# Mutating a helical minibinder against a Vibrio outer membrane receptor protein

The starting design was a 67-residue minibinder that laid two helices against an outer membrane receptor protein from Vibrio, possibly a single domain of it.

Target sequence: MTRQFYLNTLNLVLAAFIFTALSSQAFAASRHSFYGKTGVSTFKKEDHSQSGLYFQGGYNFNLTPFLALDLHYTRANSFNSDLSASSHDFTVEADGVGAGVKLEHYIGRVNLLAKTGVSALRITEEYWDSETLQFEKNKESITSPYIEVGIGMMSPWTKNLNISLNYNYQLANDVWDISTFSLNGHYSF

Starting binder: DEEEEEREMAIFAILLAAALQIYALRKQGSEEAEEIEEQIEEQLEILFEAYPGAREMFEEIEEILNQ

A model of the two together, with the target as the first chain:
Amino acid sequence: MTRQFYLNTLNLVLAAFIFTALSSQAFAASRHSFYGKTGVSTFKKEDHSQSGLYFQGGYNFNLTPFLALDLHYTRANSFNSDLSASSHDFTVEADGVGAGVKLEHYIGRVNLLAKTGVSALRITEEYWDSETLQFEKNKESITSPYIEVGIGMMSPWTKNLNISLNYNYQLANDVWDISTFSLNGHYSF
Amino acid sequence: DEEEEEREMAIFAILLAAALQIYALRKQGSEEAEEIEEQIEEQLEILFEAYPGAREMFEEIEEILNQ
Repeated sequence: MTRQFYLNTLNLVLAAFIFTALSSQAFAASRHSFYGKTGVSTFKKEDHSQSGLYFQGGYNFNLTPFLALDLHYTRANSFNSDLSASSHDFTVEADGVGAGVKLEHYIGRVNLLAKTGVSALRITEEYWDSETLQFEKNKESITSPYIEVGIGMMSPWTKNLNISLNYNYQLANDVWDISTFSLNGHYSF
Repeated sequence: DEEEEEREMAIFAILLAAALQIYALRKQGSEEAEEIEEQIEEQLEILFEAYPGAREMFEEIEEILNQ
């Protein structure tokens, strides 16, 4: 069900990327930008979910006024257990690097953005194992395709600063999905 | 020609992102992942028809990823 959302959104976003690249716009005014995001990630596995704090820092290499390469590092940590699944607390943590492409379109000071790419994530679970009577750790390295959409605006106070609200959805593996809602600050120079 | 170089870089970036997603989806191996992979490939066919050389670029990227 949530995978259908990924499919539909990816299809639209990829078509927009292709059309934009073929439309012969020649140059970017600014070549480099950096960004930072903070928000909340939700890790979902069947009937279980766990939420936590999300941080991402990244870099864009602008290819055209509308298209950029995106490179980033992500860290997300849960701070609550899914009480509906267990009487014991557990934590989930993810960190890793990712790469993709960004499309954005400005309407005055407002912009819409979309991203797609992959992340190499390390997911760490820590949970109570009633058989061993201790906390256990499980680490898994995954390659996670993602999509992201957002809406933002240029700051009225600071030049070259854009503030946006972003929604990211990642297919971590055939078991986990990760959705993130974040506030993003994007500085171009 | 700087404008053509920038377009070629943009095409390459899109192809790389698509190839990486296909690679990740193939590792997942589910029926849903295969459906997503097929949609990516259908969109890429539009690009291959519109931009000469894109198919070869994509195939080169895939060969590198599947070594």

All structures and binding effects here are model predictions, so experiments might show something different.

Binder helix 1 ran across the target's strands, from L63 and L69 to V118 and P145, with binder Q21 hydrogen bonding to target Y6 and T116. Helix 2 followed the target's largely hydrophobic helical stretch from R3 to L22.

## Step 1: L20I

L20I sharply reduced predicted binding. The helix 1 leucine had rested on target V118, whereas the variant could not be placed reliably. Isoleucine is similarly hydrophobic, so its branching near the backbone may have been the problem.

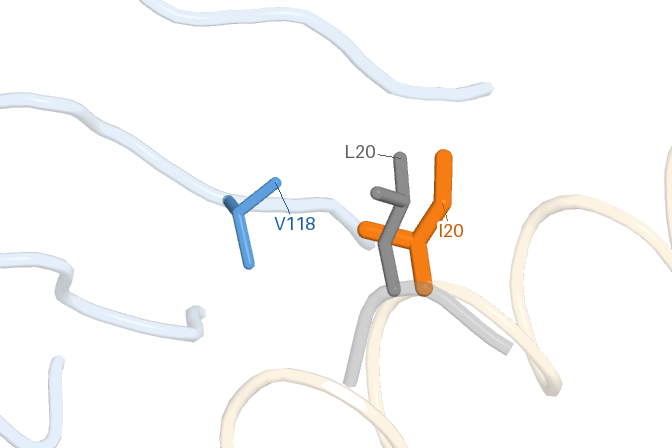
L20I beside target V118, with the old side chain gray, the new one orange and the target blue. These views use one predicted model apiece and draw its polar contacts as dashes; only those that persist from model to model count as bonds in the text.

## Step 2: Q21N

Q21N came out ahead in the prediction and became the parent sequence. The shorter amide kept the hydrogen bonds to target Y6 and T116 but packed against L10 instead of G117, V118 and P145. Binder L20, A24 and Q28 gained strand contacts, suggesting a closer local fit, although E6 and A13 lost some contacts.

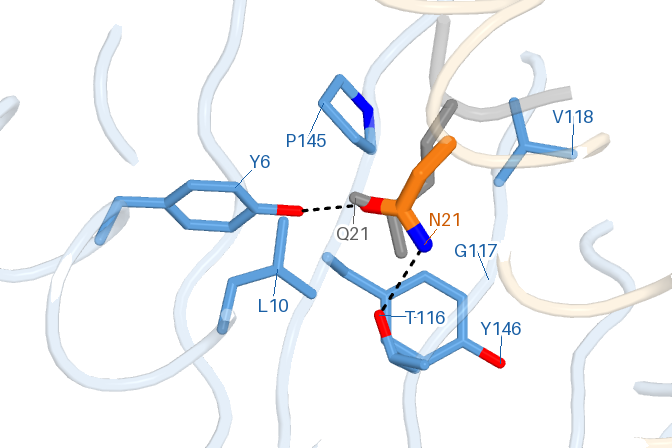
Q21N among target Y6, L10, T116 and P145.

## Step 3: N21S and Y51F

With N21S and Y51F, computed binding went down steeply, and no dependable pose emerged. Serine may be too short to bridge target Y6 and T116. Binder loop residue Y51 had no stable contact in the parent sequence, but its contribution could not be separated.

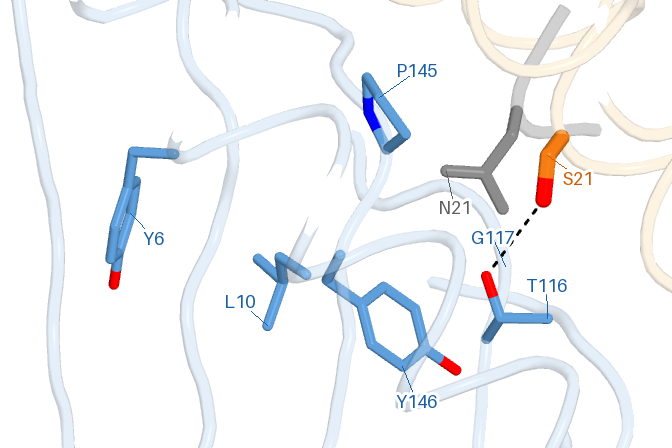
N21S near target Y6, L10 and T116.

## Step 4: A17G

A17G was predicted to improve binding and was kept. In mid-helix 1, alanine had leaned on target F17 and V101, while glycine only grazed V101 and T116. Binder E6 also gained a hydrogen bond to the target A26 backbone. Glycine usually destabilizes helices, but here it may have relieved crowding.

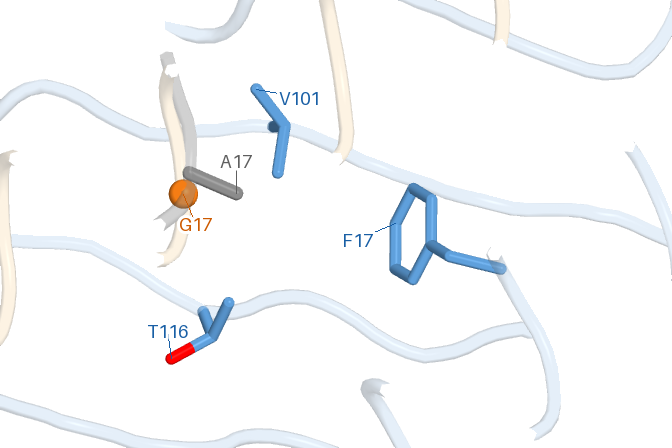
A17G facing target F17, V101 and T116.

## Step 5: Y23H

Y23H ranked far lower and was dropped. The helix 1 tyrosine had lain against target T143, which histidine hardly reached. The smaller, more polar ring probably packed less well, though that hardly explains so large a loss.

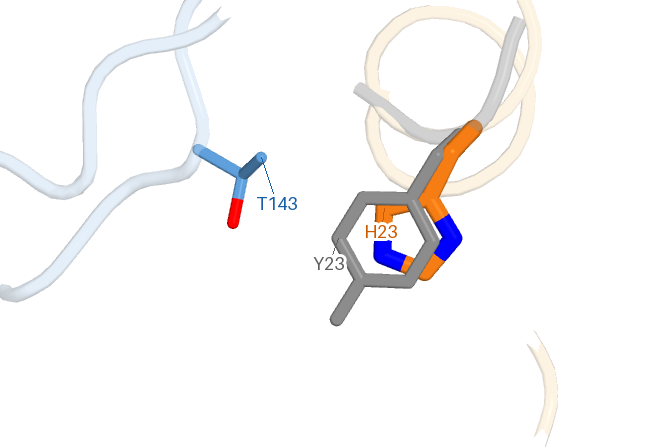
Y23H next to target T143.

## Step 6: E6W

E6W left predicted binding essentially unchanged and was not adopted. Early in helix 1, tryptophan gave up glutamate's hydrogen bond and packing with target A26, kept T64 and added P65. The trade appeared to be even.

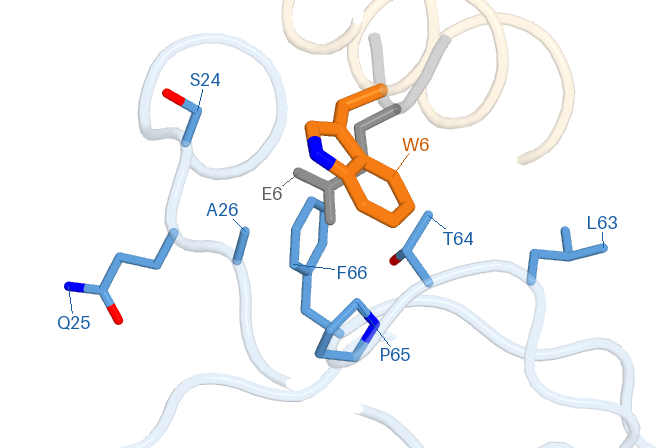
E6W near target A26, T64 and P65.

## Step 7: Y23L

Y23L came out behind in the prediction, so tyrosine stayed. Leucine made no lasting contact with target T143, suggesting that tyrosine's reach mattered more than hydrophobicity alone.

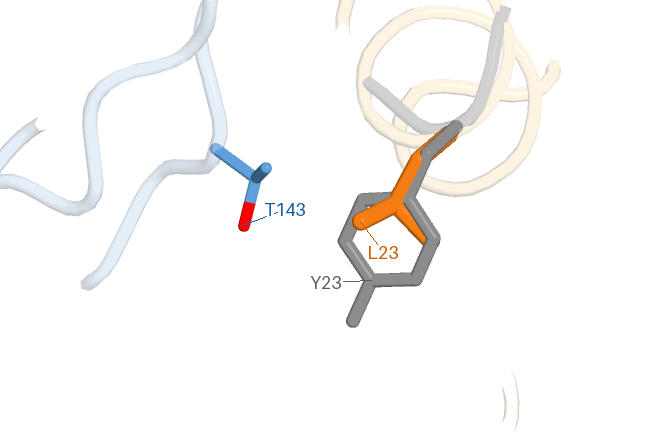
Y23L beside target T143.

## Step 8: I11L and G17L

Together, I11L and G17L were predicted to impair binding severely, leaving no credible pose. Binder I11 had only brushed target A21, and G17 had sat by target V101 and T116. Crowding by leucine 17 would fit glycine's advantage over alanine, but neither mutation was tested alone.

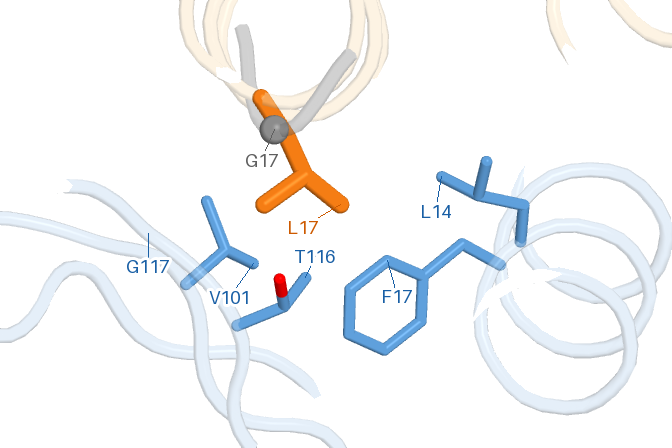
G17L among target L14, F17, V101 and T116.

## Step 9: E6Y

E6Y ranked about level with the parent sequence, which was retained. Tyrosine lost the hydrogen bond to target A26 and lay against Q25, T64 and P65. As with tryptophan, aromatic packing brought no net advantage.

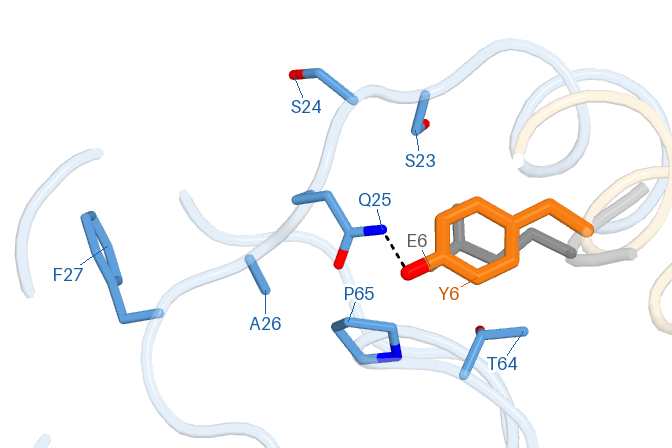
E6Y beside target Q25, A26, T64 and P65.

## Step 10: L20Q and N21S

Computed binding went far down with L20Q and N21S, and the binder's placement became uncertain. Glutamine put a polar group where leucine had covered target G117 and V118, while serine removed the amide that bonded to Y6 and T116. Either could have been responsible.

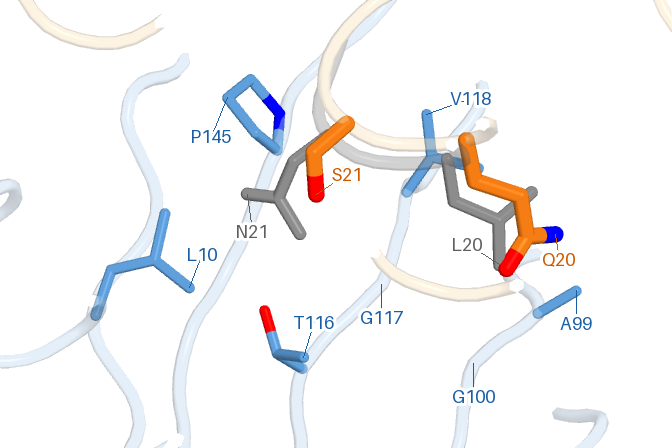
L20Q and N21S, overlaid on the earlier design's pose, near target L10, T116, G117 and V118.

## Step 11: Q28I

Q28I greatly reduced predicted binding and gave no trustworthy pose. Late in helix 1, glutamine had hydrogen bonded to the backbone of target T143 and L171. An isoleucine side chain cannot do that, so an anchor was probably lost.

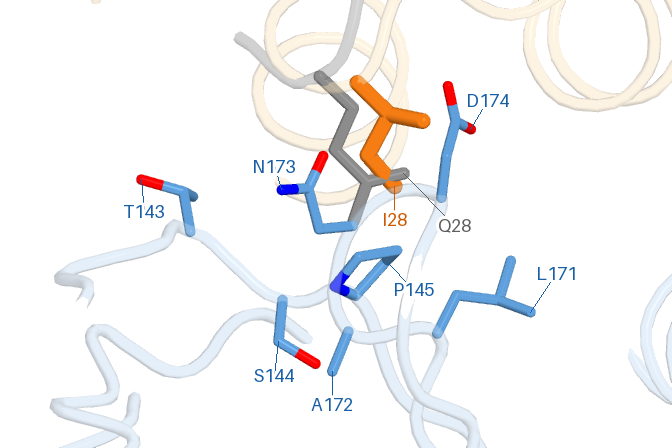
Q28I near target T143, L171 and N173.

## Step 12: E2S and I14V

E2S with I14V ranked higher, and both entered the parent sequence. Loop residue 2 still only skimmed target A26, and the smaller valine kept helix 1 against target F17 and I18. On helix 2, I40 gained packing with target L14, and Q43 gained hydrogen bonds to the N11 and A15 backbone, while binder E6 and A13 lost contacts. The helices may have resettled, but neither mutation can be credited alone.

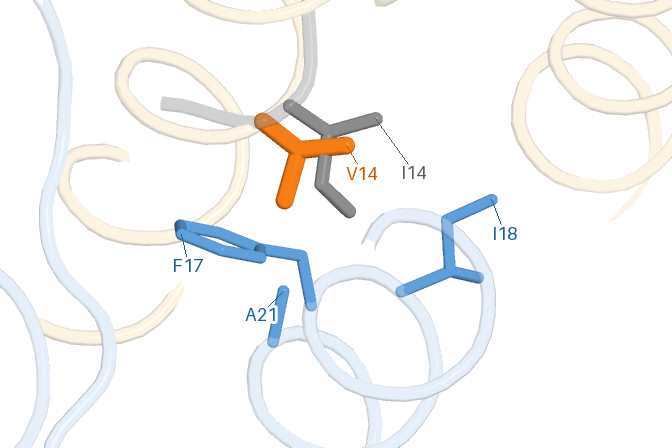
I14V against target F17, I18 and A21.

## Step 13: N21Q

The reversion N21Q was predicted to impair binding, so asparagine remained. Glutamine kept the contacts with target Y6, L10 and T116 and even added hydrogen bonds to the G117 and Y146 backbone. The contacts did not explain the loss, but it agreed with step 2.

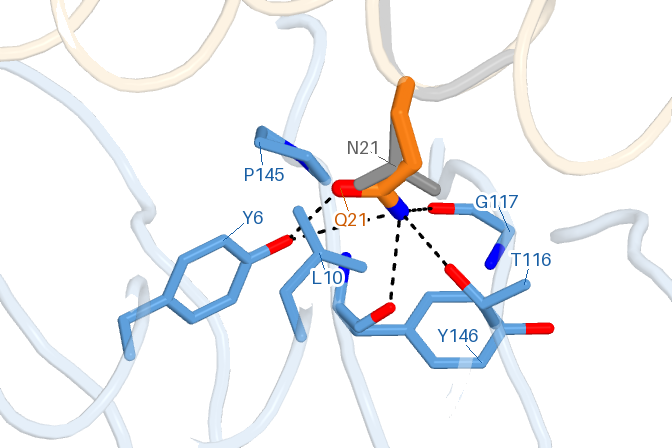
N21Q among target Y6, T116, G117 and Y146.

## Step 14: A13R and K27H

A13R with K27H came out far behind in the prediction, without a well-defined pose. On helix 1, A13 had lightly touched target L63, L67 and V101, a greasy patch likely to resist a large charged residue. K27 had contacted target T143, so its replacement may also have mattered.

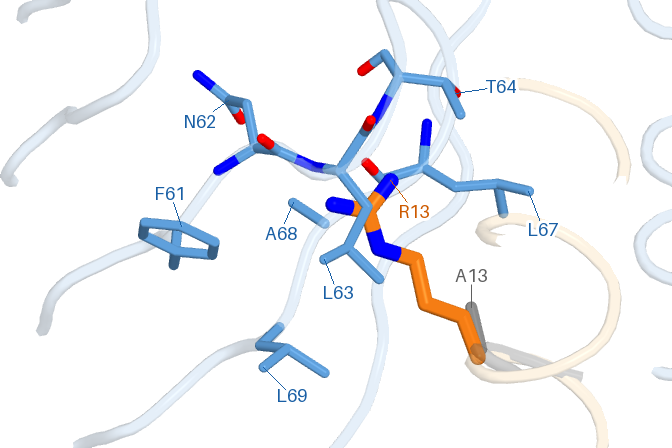
A13R, overlaid on the earlier design's pose, near target L63, L67 and L69.

## Step 15: V14I and N21L

V14I plus N21L ranked far lower and could not be positioned with confidence. Leucine resembles asparagine in size but cannot hydrogen bond to target Y6 and T116. It was the likelier cause, since earlier designs had accommodated I14 against target F17 and I18.

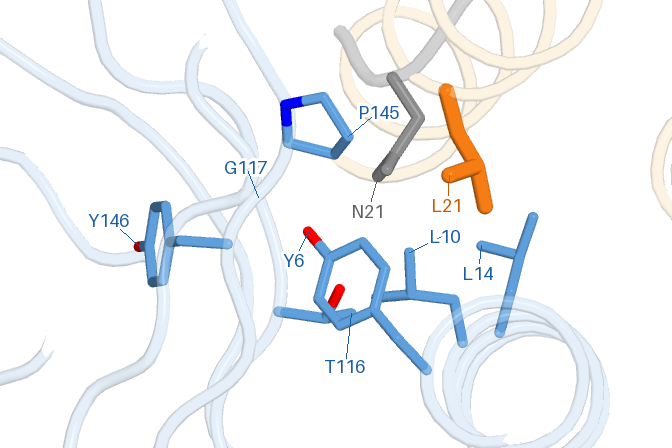
N21L facing target Y6, L10 and T116.

## Step 16: Q43A

Predicted binding was about the same with Q43A, which was not carried forward. Alanine lost helix 2's hydrogen bonds to target N11 and A15. Either they contributed little, or shifts elsewhere compensated, such as binder A13 meeting target F17 and V101.

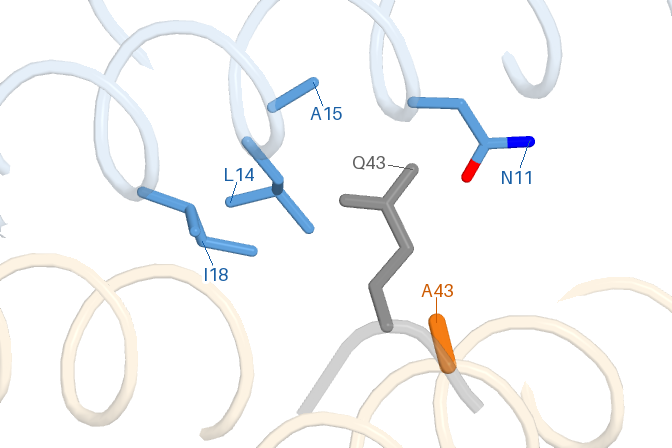
Q43A beside target N11, L14 and A15.

## Step 17: E6W and L20S

E6W with L20S sent computed binding sharply down, and no reliable pose remained. Binder E6 had contacted target A26 and F27, and L20 had covered G117 and V118. Because E6W was neutral in an earlier parent sequence, the small, polar serine was the stronger suspect.

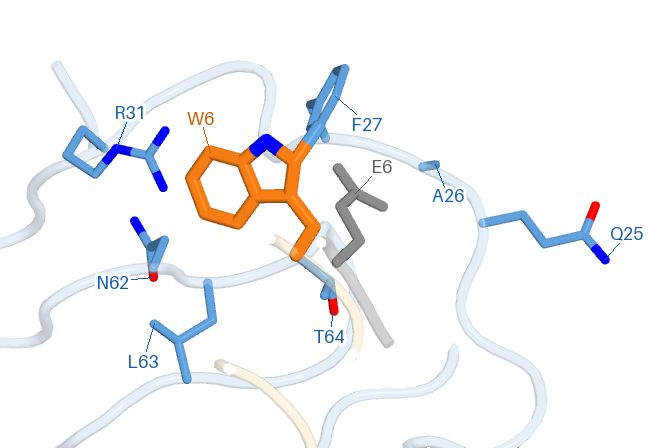
E6W near target A26, F27, R31 and T64.

## Step 18: E6Q and Q39N

Computed binding went up with E6Q and Q39N, and both were kept. Q6 retained the packing with target A26 and the hydrogen bond to the F27 backbone, and added T64. On helix 2, N39 stayed against target L7 and gained a hydrogen bond to N11. Binder D1 also formed a salt bridge with target R31. Either mutation, or both, could have supplied the gain.

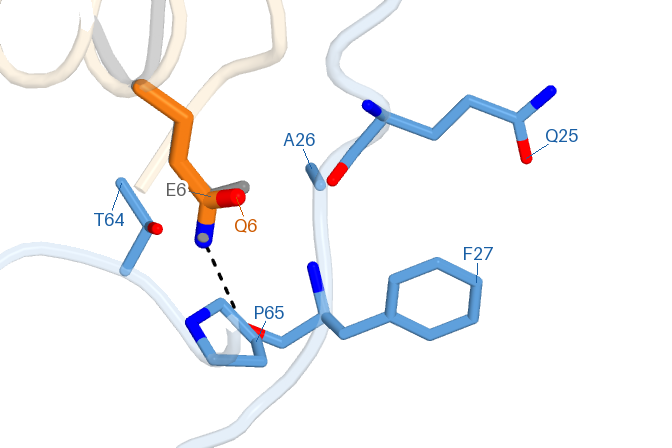
E6Q beside target A26, F27 and T64.

## The final design

The best design came from step 18 and carried E2S, E6Q, I14V, A17G, Q21N and Q39N. It ranked far higher than the start, with a confidently predicted interface.

Final binder: DSEEEQREMAIFAVLLGAALNIYALRKQGSEEAEEIEENIEEQLEILFEAYPGAREMFEEIEEILNQ

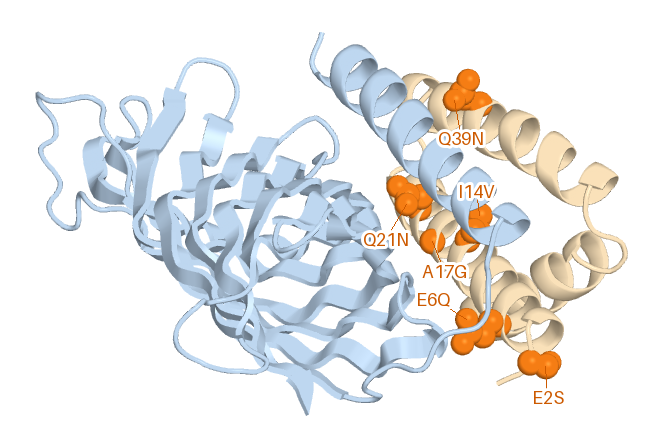
The final complex, with the target pale blue, the binder pale orange and side chains that differ from the start as orange spheres.

## What this target wants from a binder

The predictions favored an interface centered on helix 1. Its key residues were leucine at 20 against target G117 and V118, asparagine at 21 bridging target Y6 and T116, tyrosine at 23 on target T143, and glutamine at 28 reaching the target L171 backbone. Glycine did best at binder position 17.

The favored design also had alanine at 13 and valine at 14 facing hydrophobic surface, with binder I36, I40 and L47 along the target's helix and N39 bonded to target N11, though none of these was tested alone. Binder position 6 tolerated aromatics, and 43 tolerated alanine.

The predictions argued against isoleucine at binder positions 20 or 28, glutamine at 21, and histidine or leucine at 23. Paired mutations also cautioned, less directly, against bulk at 13 or 17, polar residues at 20, and losing the amide at 21.